# A minibinder on the N-terminal helix of a MazG-like protein

The binder covers the first helix of a MazG-like family protein from Calorimonas adulescens, along with the loop that follows it. This surface is a long strip of leucines, aromatic rings and small side chains, with charged residues toward either end. The binder is an 85-residue miniprotein with three helices.

Target sequence: MIEFYKTELLSSLSFLYGAMFKGKSDDDITDALSDIVLTAYLLGKRLGMDYSEIDAHVLDKIHLQIIEGHEAEVWYKDLSSLKTHITGRGEW

Starting binder: SNLSDAEMKERVKDILYRLAANLADVDDDAPDYRDQLSPDIRNAVDVSASAAVVELRAAEASNLFSTLQNILESFTEDVNRILAQ

Predicted complex (target, then binder):
């Protein structure tokens, strides 16, 4: 399964490479991005991580980038918005 | 279950063929689209897929994304060079 997920990530990234070059639809781009997210979790699971460990690590990275003044946060509050989304969807 | 090297190569070849078709303005929905690509591009797909299997097999979590990026960038450069001839 691990090698399969590596090839799935290559497929999704290759599609995004081509989609940006050829102007593919927003739906096709969303599908590729969602495949990357899904595959990253499944690969992490096969490597011995829990889904909650992956989420916690993502939240740590978000926190650090907010502190460091990431441009997307400064201009748009993107990291704060993502933090709220992640913590609001699956916290119990 | 793990993929064999042959299974990985066939998956990577399909991925790279579709990227090459996109770069060459070939419609990859056509069932014979690979025949529309030049022999030099088809050889680049085979060589790059063989190399990629080795690199993907060896990749760990810490370097997986750079490995994926290098595969795609190196292959794209090769295809663009062939197309410019």
């Amino acid at each position: 399964m691990i090698e399969f997920y590596k090839t799935e990530l290559l497929s999704s990234l290759s599609f995004l490479y081509g989609a940006m070059f050829k102007g593919k639809s927003d739906d096709d781009i969303t599908d590729a991005l969602s495949d990357i997210v899904l595959t990253a979790y499944l690969l992490g699971k096969r490597l011995g991580m829990d889904y909650s460990e992956i989420d916690a690590h993502v939240l740590d990275k978000i926190h650090l980038q907010i502190i460091e003044g990431h441009e997307a946060e400064v201009w748009y509050k993107d990291l704060s918005s993502l933090k709220t989304h992640i913590t609001g969807r699956g916290e119990w | 279950s793990n993929l064999s090297d042959a299974e990985m190569k066939e998956r990577v070849k399909d991925i790279l063929y579709r990227l090459a078709a996109n770069l060459a303005d070939v419609d990859d929905d056509a069932p014979d689209y690979r025949d529309q690509l030049s022999p030099d591009i088809r050889n680049a797909v085979d060589v790059s897929a063989s190399a990629a299997v080795v690199e993907l097999r060896a990749a760990e979590a810490s370097n997986l994304f750079s490995t994926l990026q290098n595969i795609l960038e190196s292959f794209t450069e090769d295809v663009n060079r062939i197309l410019a001839q």

All structures and outcomes here are computed, so any change in binding is a prediction rather than a measurement.

At the outset, the binder's first helix runs along the target's helix. Binder R11 forms a salt bridge with target E8, V12 and I15 lie against target L10, and N22 reaches target G18 and K22. The binder's third helix covers target L9, L10, L13 and Y17, while the end of its second helix and the next loop meet target K6. Each step makes one or more swaps in the working design, the best binder so far, and is compared with it.

## Step 1: L68A

Binder L68, in the third helix, packs against target L9, L10 and L13. With alanine in its place, the variant scores below the starting binder and is dropped.

A68 only grazes target L10 and L13. A methyl group probably leaves this leucine patch poorly covered, and small gains elsewhere, including a salt bridge from binder R57 to target E3, do not compensate.

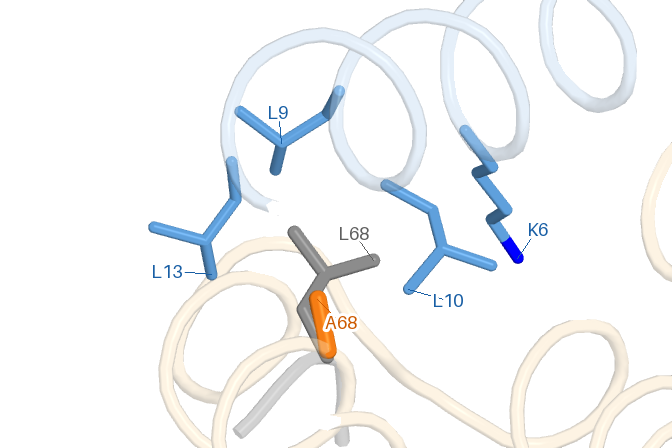
L68A beside target K6, L9, L10 and L13, with the old side chain in gray, the new one in orange and target residues in blue. The close-ups each come from a single predicted structure, whose polar contacts are dashed; a bond that most other predictions lack is treated as absent in the text.

## Step 2: L56H/T76V

Binder L56, in the second helix, hydrogen-bonds through its backbone to target K6, and T76, in the third, brushes target Y17. The double swap is far inferior by the score, and the starting binder stays.

The variant cannot be placed on the target with confidence, so its contacts are unknown. A polar histidine ring may fit badly near target K6 and L10, but the effects of the two swaps cannot be separated.

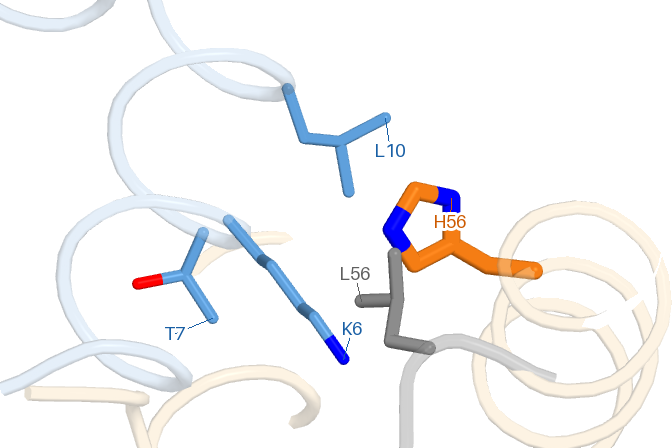
L56H near target K6, T7 and L10, with the variant laid onto the earlier design's pose.

## Step 3: N2D/F65E

Binder N2, in the N-terminal loop, has only a glancing contact with target M1, as F65, in the third helix, has with target L13. Making both acidic gives a variant that scores above the starting binder and becomes the working design.

D2 hydrogen-bonds to the backbone of target M1, I2, E3 and F4, and packs against M1 and E3. The first turn of a helix has unpaired amide groups that suit a carboxylate, and this capping may outweigh the like charge of target E3 nearby. E65 makes no lasting contact with the target. The cap is the more visible explanation, although neither swap is tested alone.

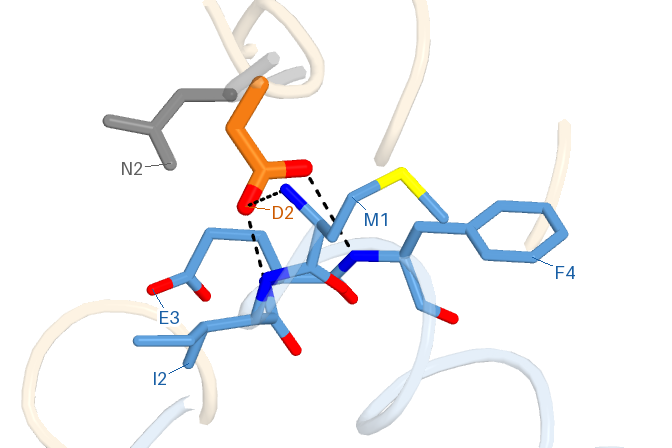
N2D beside target M1, I2, E3 and F4.

## Step 4: N63S

Binder N63 sits in the loop before the third helix, with no stable contact to the target. The serine variant scores level with the working design and is not kept.

S63 stays clear of the target too, so exchanging these small polar residues presumably leaves the interface undisturbed.

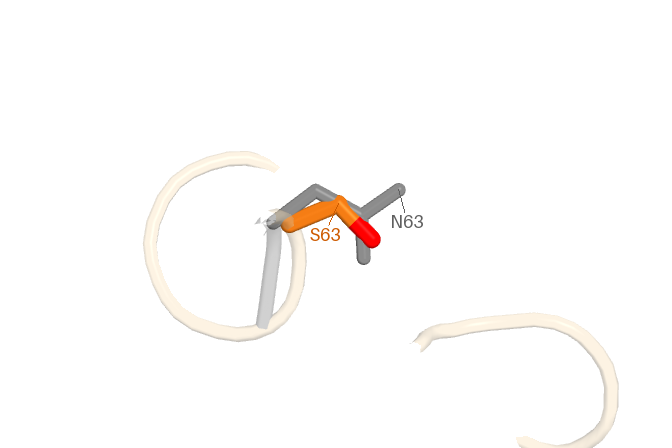
N63S, with no target residue close enough to be drawn.

## Step 5: A59V

In the same loop, the backbone of binder A59 hydrogen-bonds to target K6. Valine leaves the score about where it was, and alanine stays.

V59 packs against target K6, but the hydrogen bond is gone. The two contacts may be of similar worth.

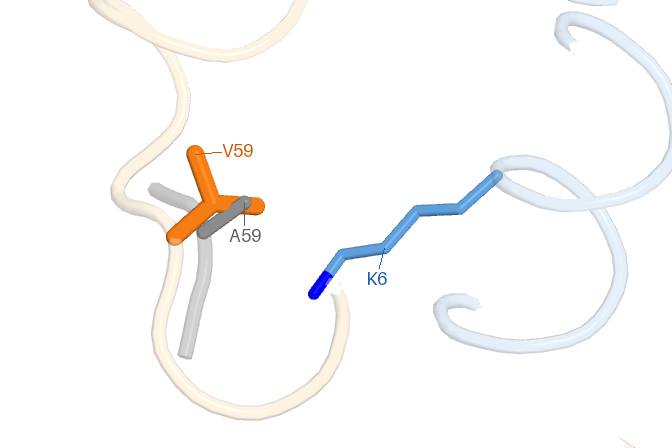
A59V beside target K6.

## Step 6: L19Q/R57Q

Binder L19, in the first helix, lightly touches target S14, Y17 and G18, while R57, in the second, packs against target E3. With glutamine at both positions, the variant ties with the working design, which is retained.

Q19 hydrogen-bonds to target S14, Q57 only skims target E3 and K6, and binder M8 gains contact with target T7. Gains and losses may cancel, or both swaps may simply matter little here.

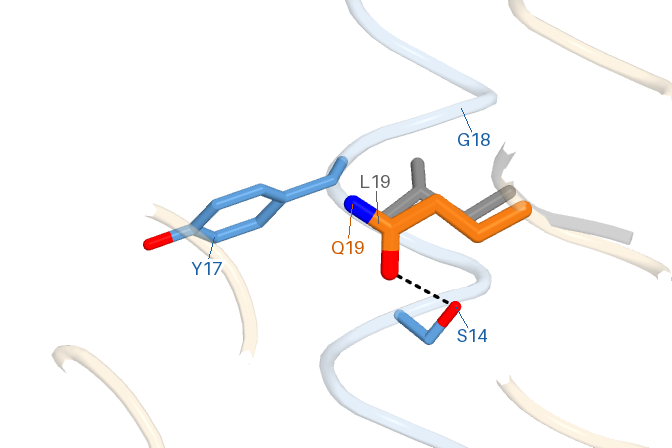
L19Q beside target S14, Y17 and G18.

## Step 7: L72F

Binder L72, in the third helix, nestles among target L10, L13, S14 and Y17. Phenylalanine is inferior by the score and is set aside.

F72 keeps only the packing against target S14. The site appears to select for shape as well as hydrophobicity: a branched leucine fits between the target's side chains in a way that a larger, flat ring does not.

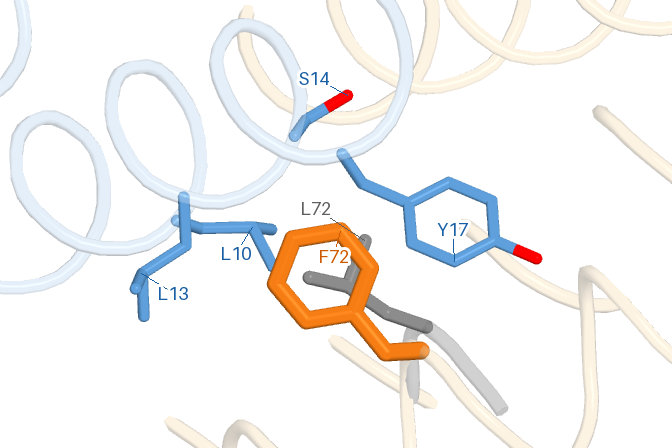
L72F among target L10, L13, S14 and Y17.

## Step 8: L56M

This swap returns to binder L56 and its backbone hydrogen bond to target K6. The methionine variant scores about the same as the working design and is not adopted.

M56 preserves the bond and adds packing against target K6, T7 and L10, while binder M8 picks up target T7. The contacts do not explain why this extra coverage brings no predicted benefit.

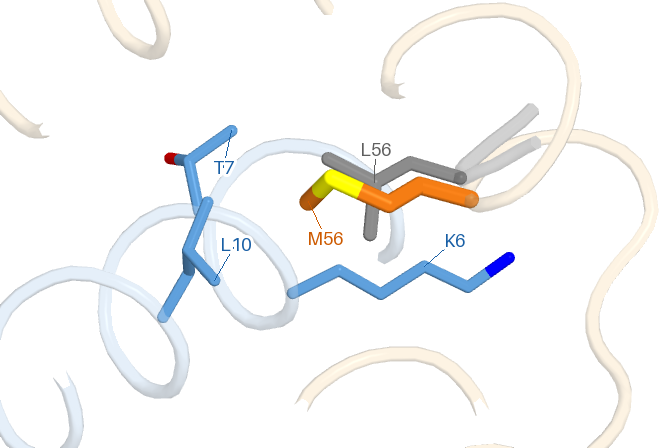
L56M beside target K6, T7 and L10.

## Step 9: L56V

Binder L56, whose main chain bonds to target K6, is now shortened to valine. The score again shows no clear difference, so leucine remains.

V56 retains the bond and packs against target K6, and binder N22 gains a hydrogen bond to the backbone of target G18. A main-chain contact needs no particular side chain, which may be why leucine, methionine and valine all serve.

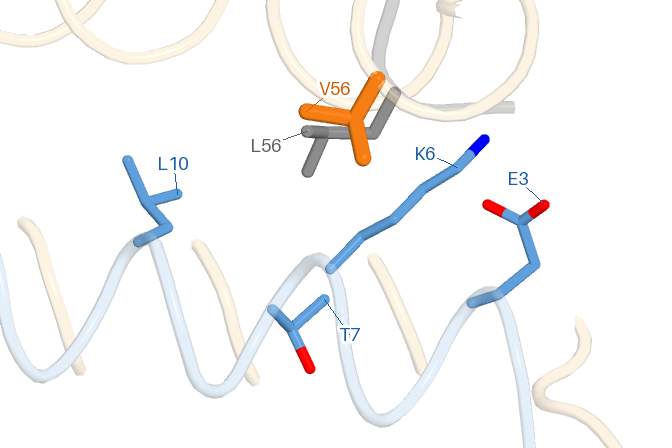
L56V near target E3, K6, T7 and L10.

## Step 10: L64Q

Binder L64, early in the third helix, rests against target K6. The glutamine variant scores far below the working design and is discarded.

No reliable bound arrangement emerges. Leucine can cover the hydrocarbon stem of a lysine, and an amide may be too polar for that role. L64 might also help hold the binder's own helices together, so its modest contact could understate its importance.

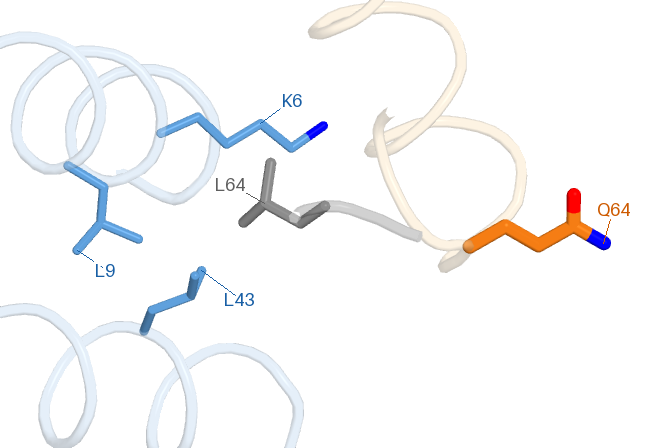
L64Q near target K6, L9 and L43, with the variant laid onto the earlier design's pose.

## Step 11: L68M

In the working design, binder L68 packs against target L9 and L10. Methionine is its equal by the score and is not carried forward.

M68 covers the same target leucines. Taken with the alanine result, this suggests that the position needs nonpolar bulk but allows some freedom of shape.

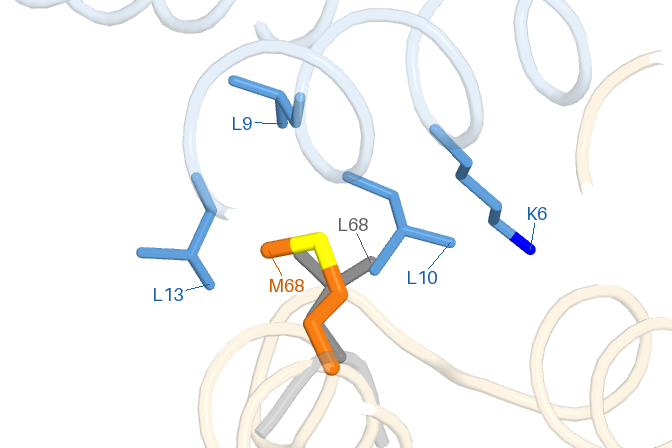
L68M beside target K6, L9, L10 and L13.

## Step 12: D2I/N22Y

Binder D2 caps the backbone from target M1 to F4, and binder N22 now makes a backbone hydrogen bond to target K22. Replacing both yields a variant that scores below the working design, and neither swap is kept.

The isoleucine has no persistent contact with the target, and its side chain cannot accept hydrogen bonds. Y22 packs against target G18 but loses the bond to K22. Polar contacts thus vanish at both ends of the target's helix, and either loss could be responsible.

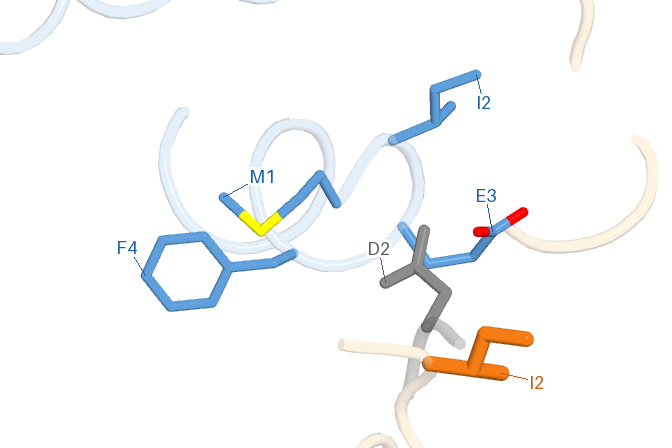
Binder swap D2I near target M1, I2, E3 and F4.

## Step 13: A59I/L68M

Binder A59 offers its backbone to target K6, and L68 covers target L9 and L10. By the score, the combination is far inferior to the working design, which stands.

The modelled complex is too uncertain to yield contacts. Because L68M alone is neutral in the same background, suspicion falls on A59I or on the pairing. Isoleucine may exceed the room in a loop that accepts valine.

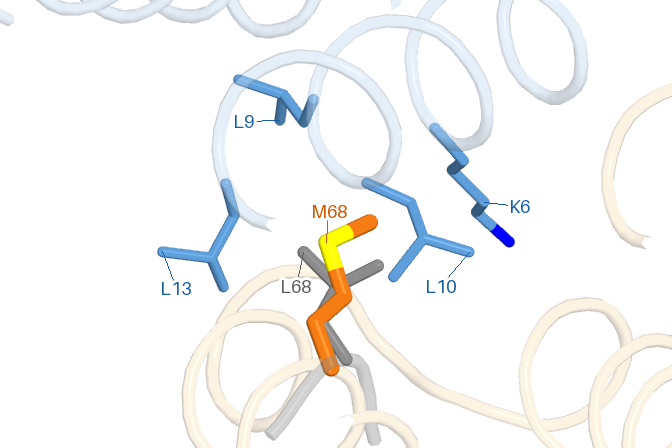
L68M near target K6, L9, L10 and L13.

## Step 14: L3A/D25E

Binder L3 packs against target F4, and D25, in the loop after the first helix, forms a salt bridge with target K22. This pair of swaps scores below the working design and is dropped.

E25 keeps the salt bridge, whereas A3 loses hold of the target. Neighbouring binder D2 also loses its contacts with target M1 and I2. Leucine may steady the cap by leaning on the target's phenylalanine, though a cost from D25E cannot be excluded.

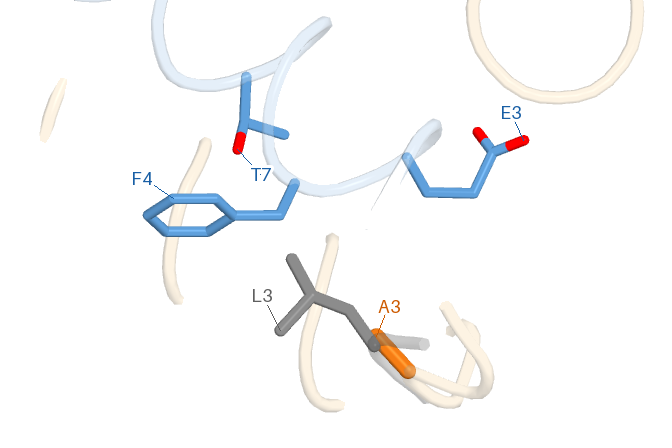
L3A near target E3, F4 and T7.

## Step 15: N22D

Binder N22, late in the first helix, is linked through its backbone to target K22. The aspartate variant is superior by the score and takes over as the working design.

D22 forms a salt bridge with target K24 and packs against target G18 and K22. Nearby, binder L19 settles onto target Y17, L23 meets target F21, and the backbone of V26 bonds to target K22. Aspartate is almost the same size as asparagine, so its charge probably makes the difference, drawing this end of the binder toward the target's lysines.

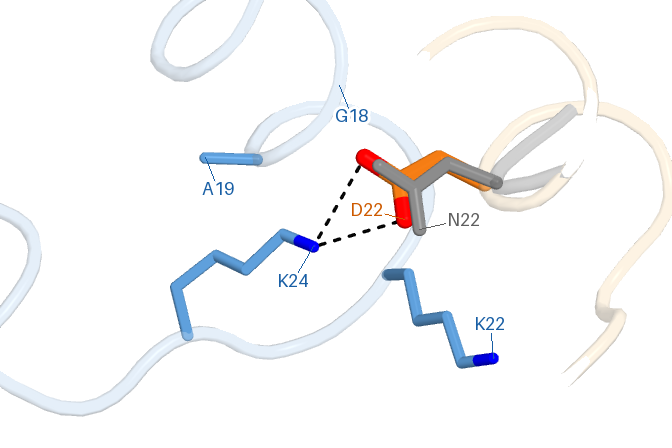
N22D beside target G18, A19, K22 and K24.

## Step 16: D2E/L56T

Binder D2 holds the backbone of target M1 to F4, and the main chain of L56 bonds to target K6. The double variant scores far below the new working design and is not retained.

E2 loses the capping bonds yet remains against the like-charged target E3. T56 keeps its bond and packs against target K6. Elsewhere contacts shift: binder L3 leaves target F4, and M8 moves from target E3 to T7, while binder D25 and R57 gain salt bridges. Glutamate may be too long to cap the helix, but the threonine could share the blame.

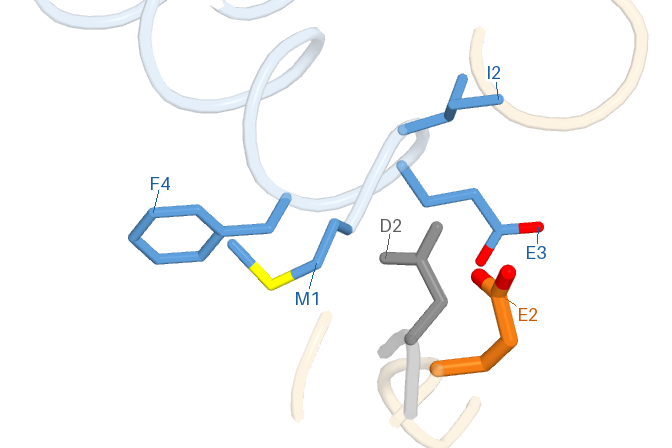
D2E beside target M1, I2, E3 and F4.

## Step 17: L19V

Binder L19 now packs against target Y17. Valine at this position scores far below the working design, and leucine stays.

V19 merely grazes target S14. Binder D22 loses its salt bridge with target K24, and L23 parts from target F21; new links from binder D22 and D25 to target K22 do not make up for this. Valine is shorter than leucine and less comfortable in a helix, so it may unsettle the whole region. The longer glutamine is tolerated in step 6, although in an earlier background and with a second swap.

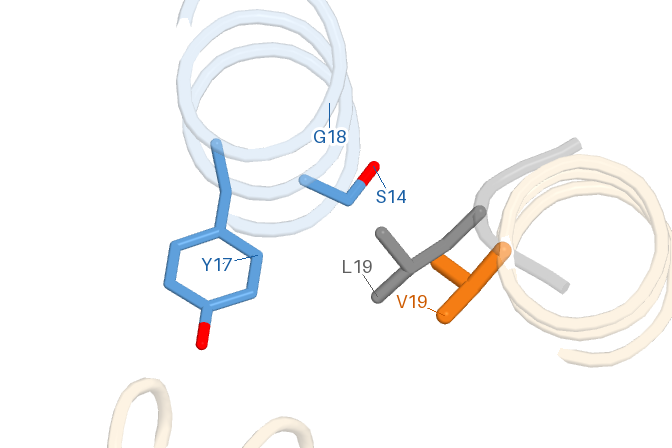
L19V near target S14, Y17 and G18.

## What this target wants from a binder

The best design carries N2D, F65E and N22D. It scores far above the starting binder, and its interface is predicted with confidence.

Final binder: SDLSDAEMKERVKDILYRLAADLADVDDDAPDYRDQLSPDIRNAVDVSASAAVVELRAAEASNLESTLQNILESFTEDVNRILAQ

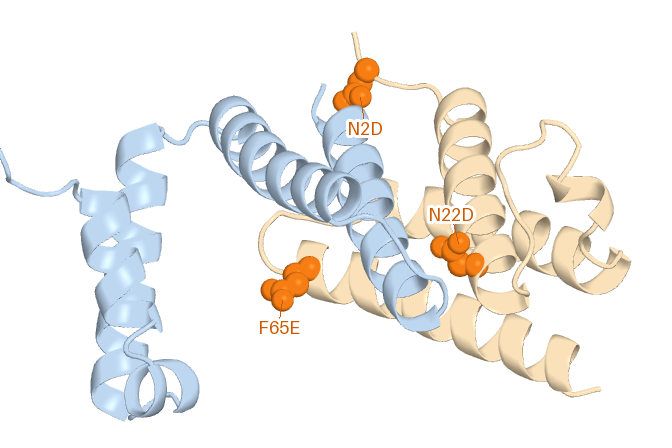
The whole final complex, with the target in pale blue, the binder in pale orange and the side chains that differ from the start as orange spheres.

The predictions favor a nonpolar centre with an aspartate at each end. In the centre, binder position 72 suits leucine, position 68 takes leucine or methionine, and leucine at 64 covers target K6. Binder V12, I15 and I71 also surround target L10, and R11 pairs with target E8, though none of these is varied.

At the start of the target's helix, the favored arrangement is binder D2 against the exposed backbone with L3 on target F4, an inference drawn only from paired swaps. At the far end, binder D22 meets the target's lysines, while L19 and L23 cover target Y17 and F21. Binder position 56 accepts several nonpolar side chains, 59 takes alanine or valine, and 63 tolerates serine.

The predictions argue against shrinking binder L19 or L68, putting phenylalanine at 72, or making 64 a glutamine. Replacing D2 or L3, histidine or threonine at 56, and isoleucine at 59 also call for caution, since each appears in an unfavorable pair.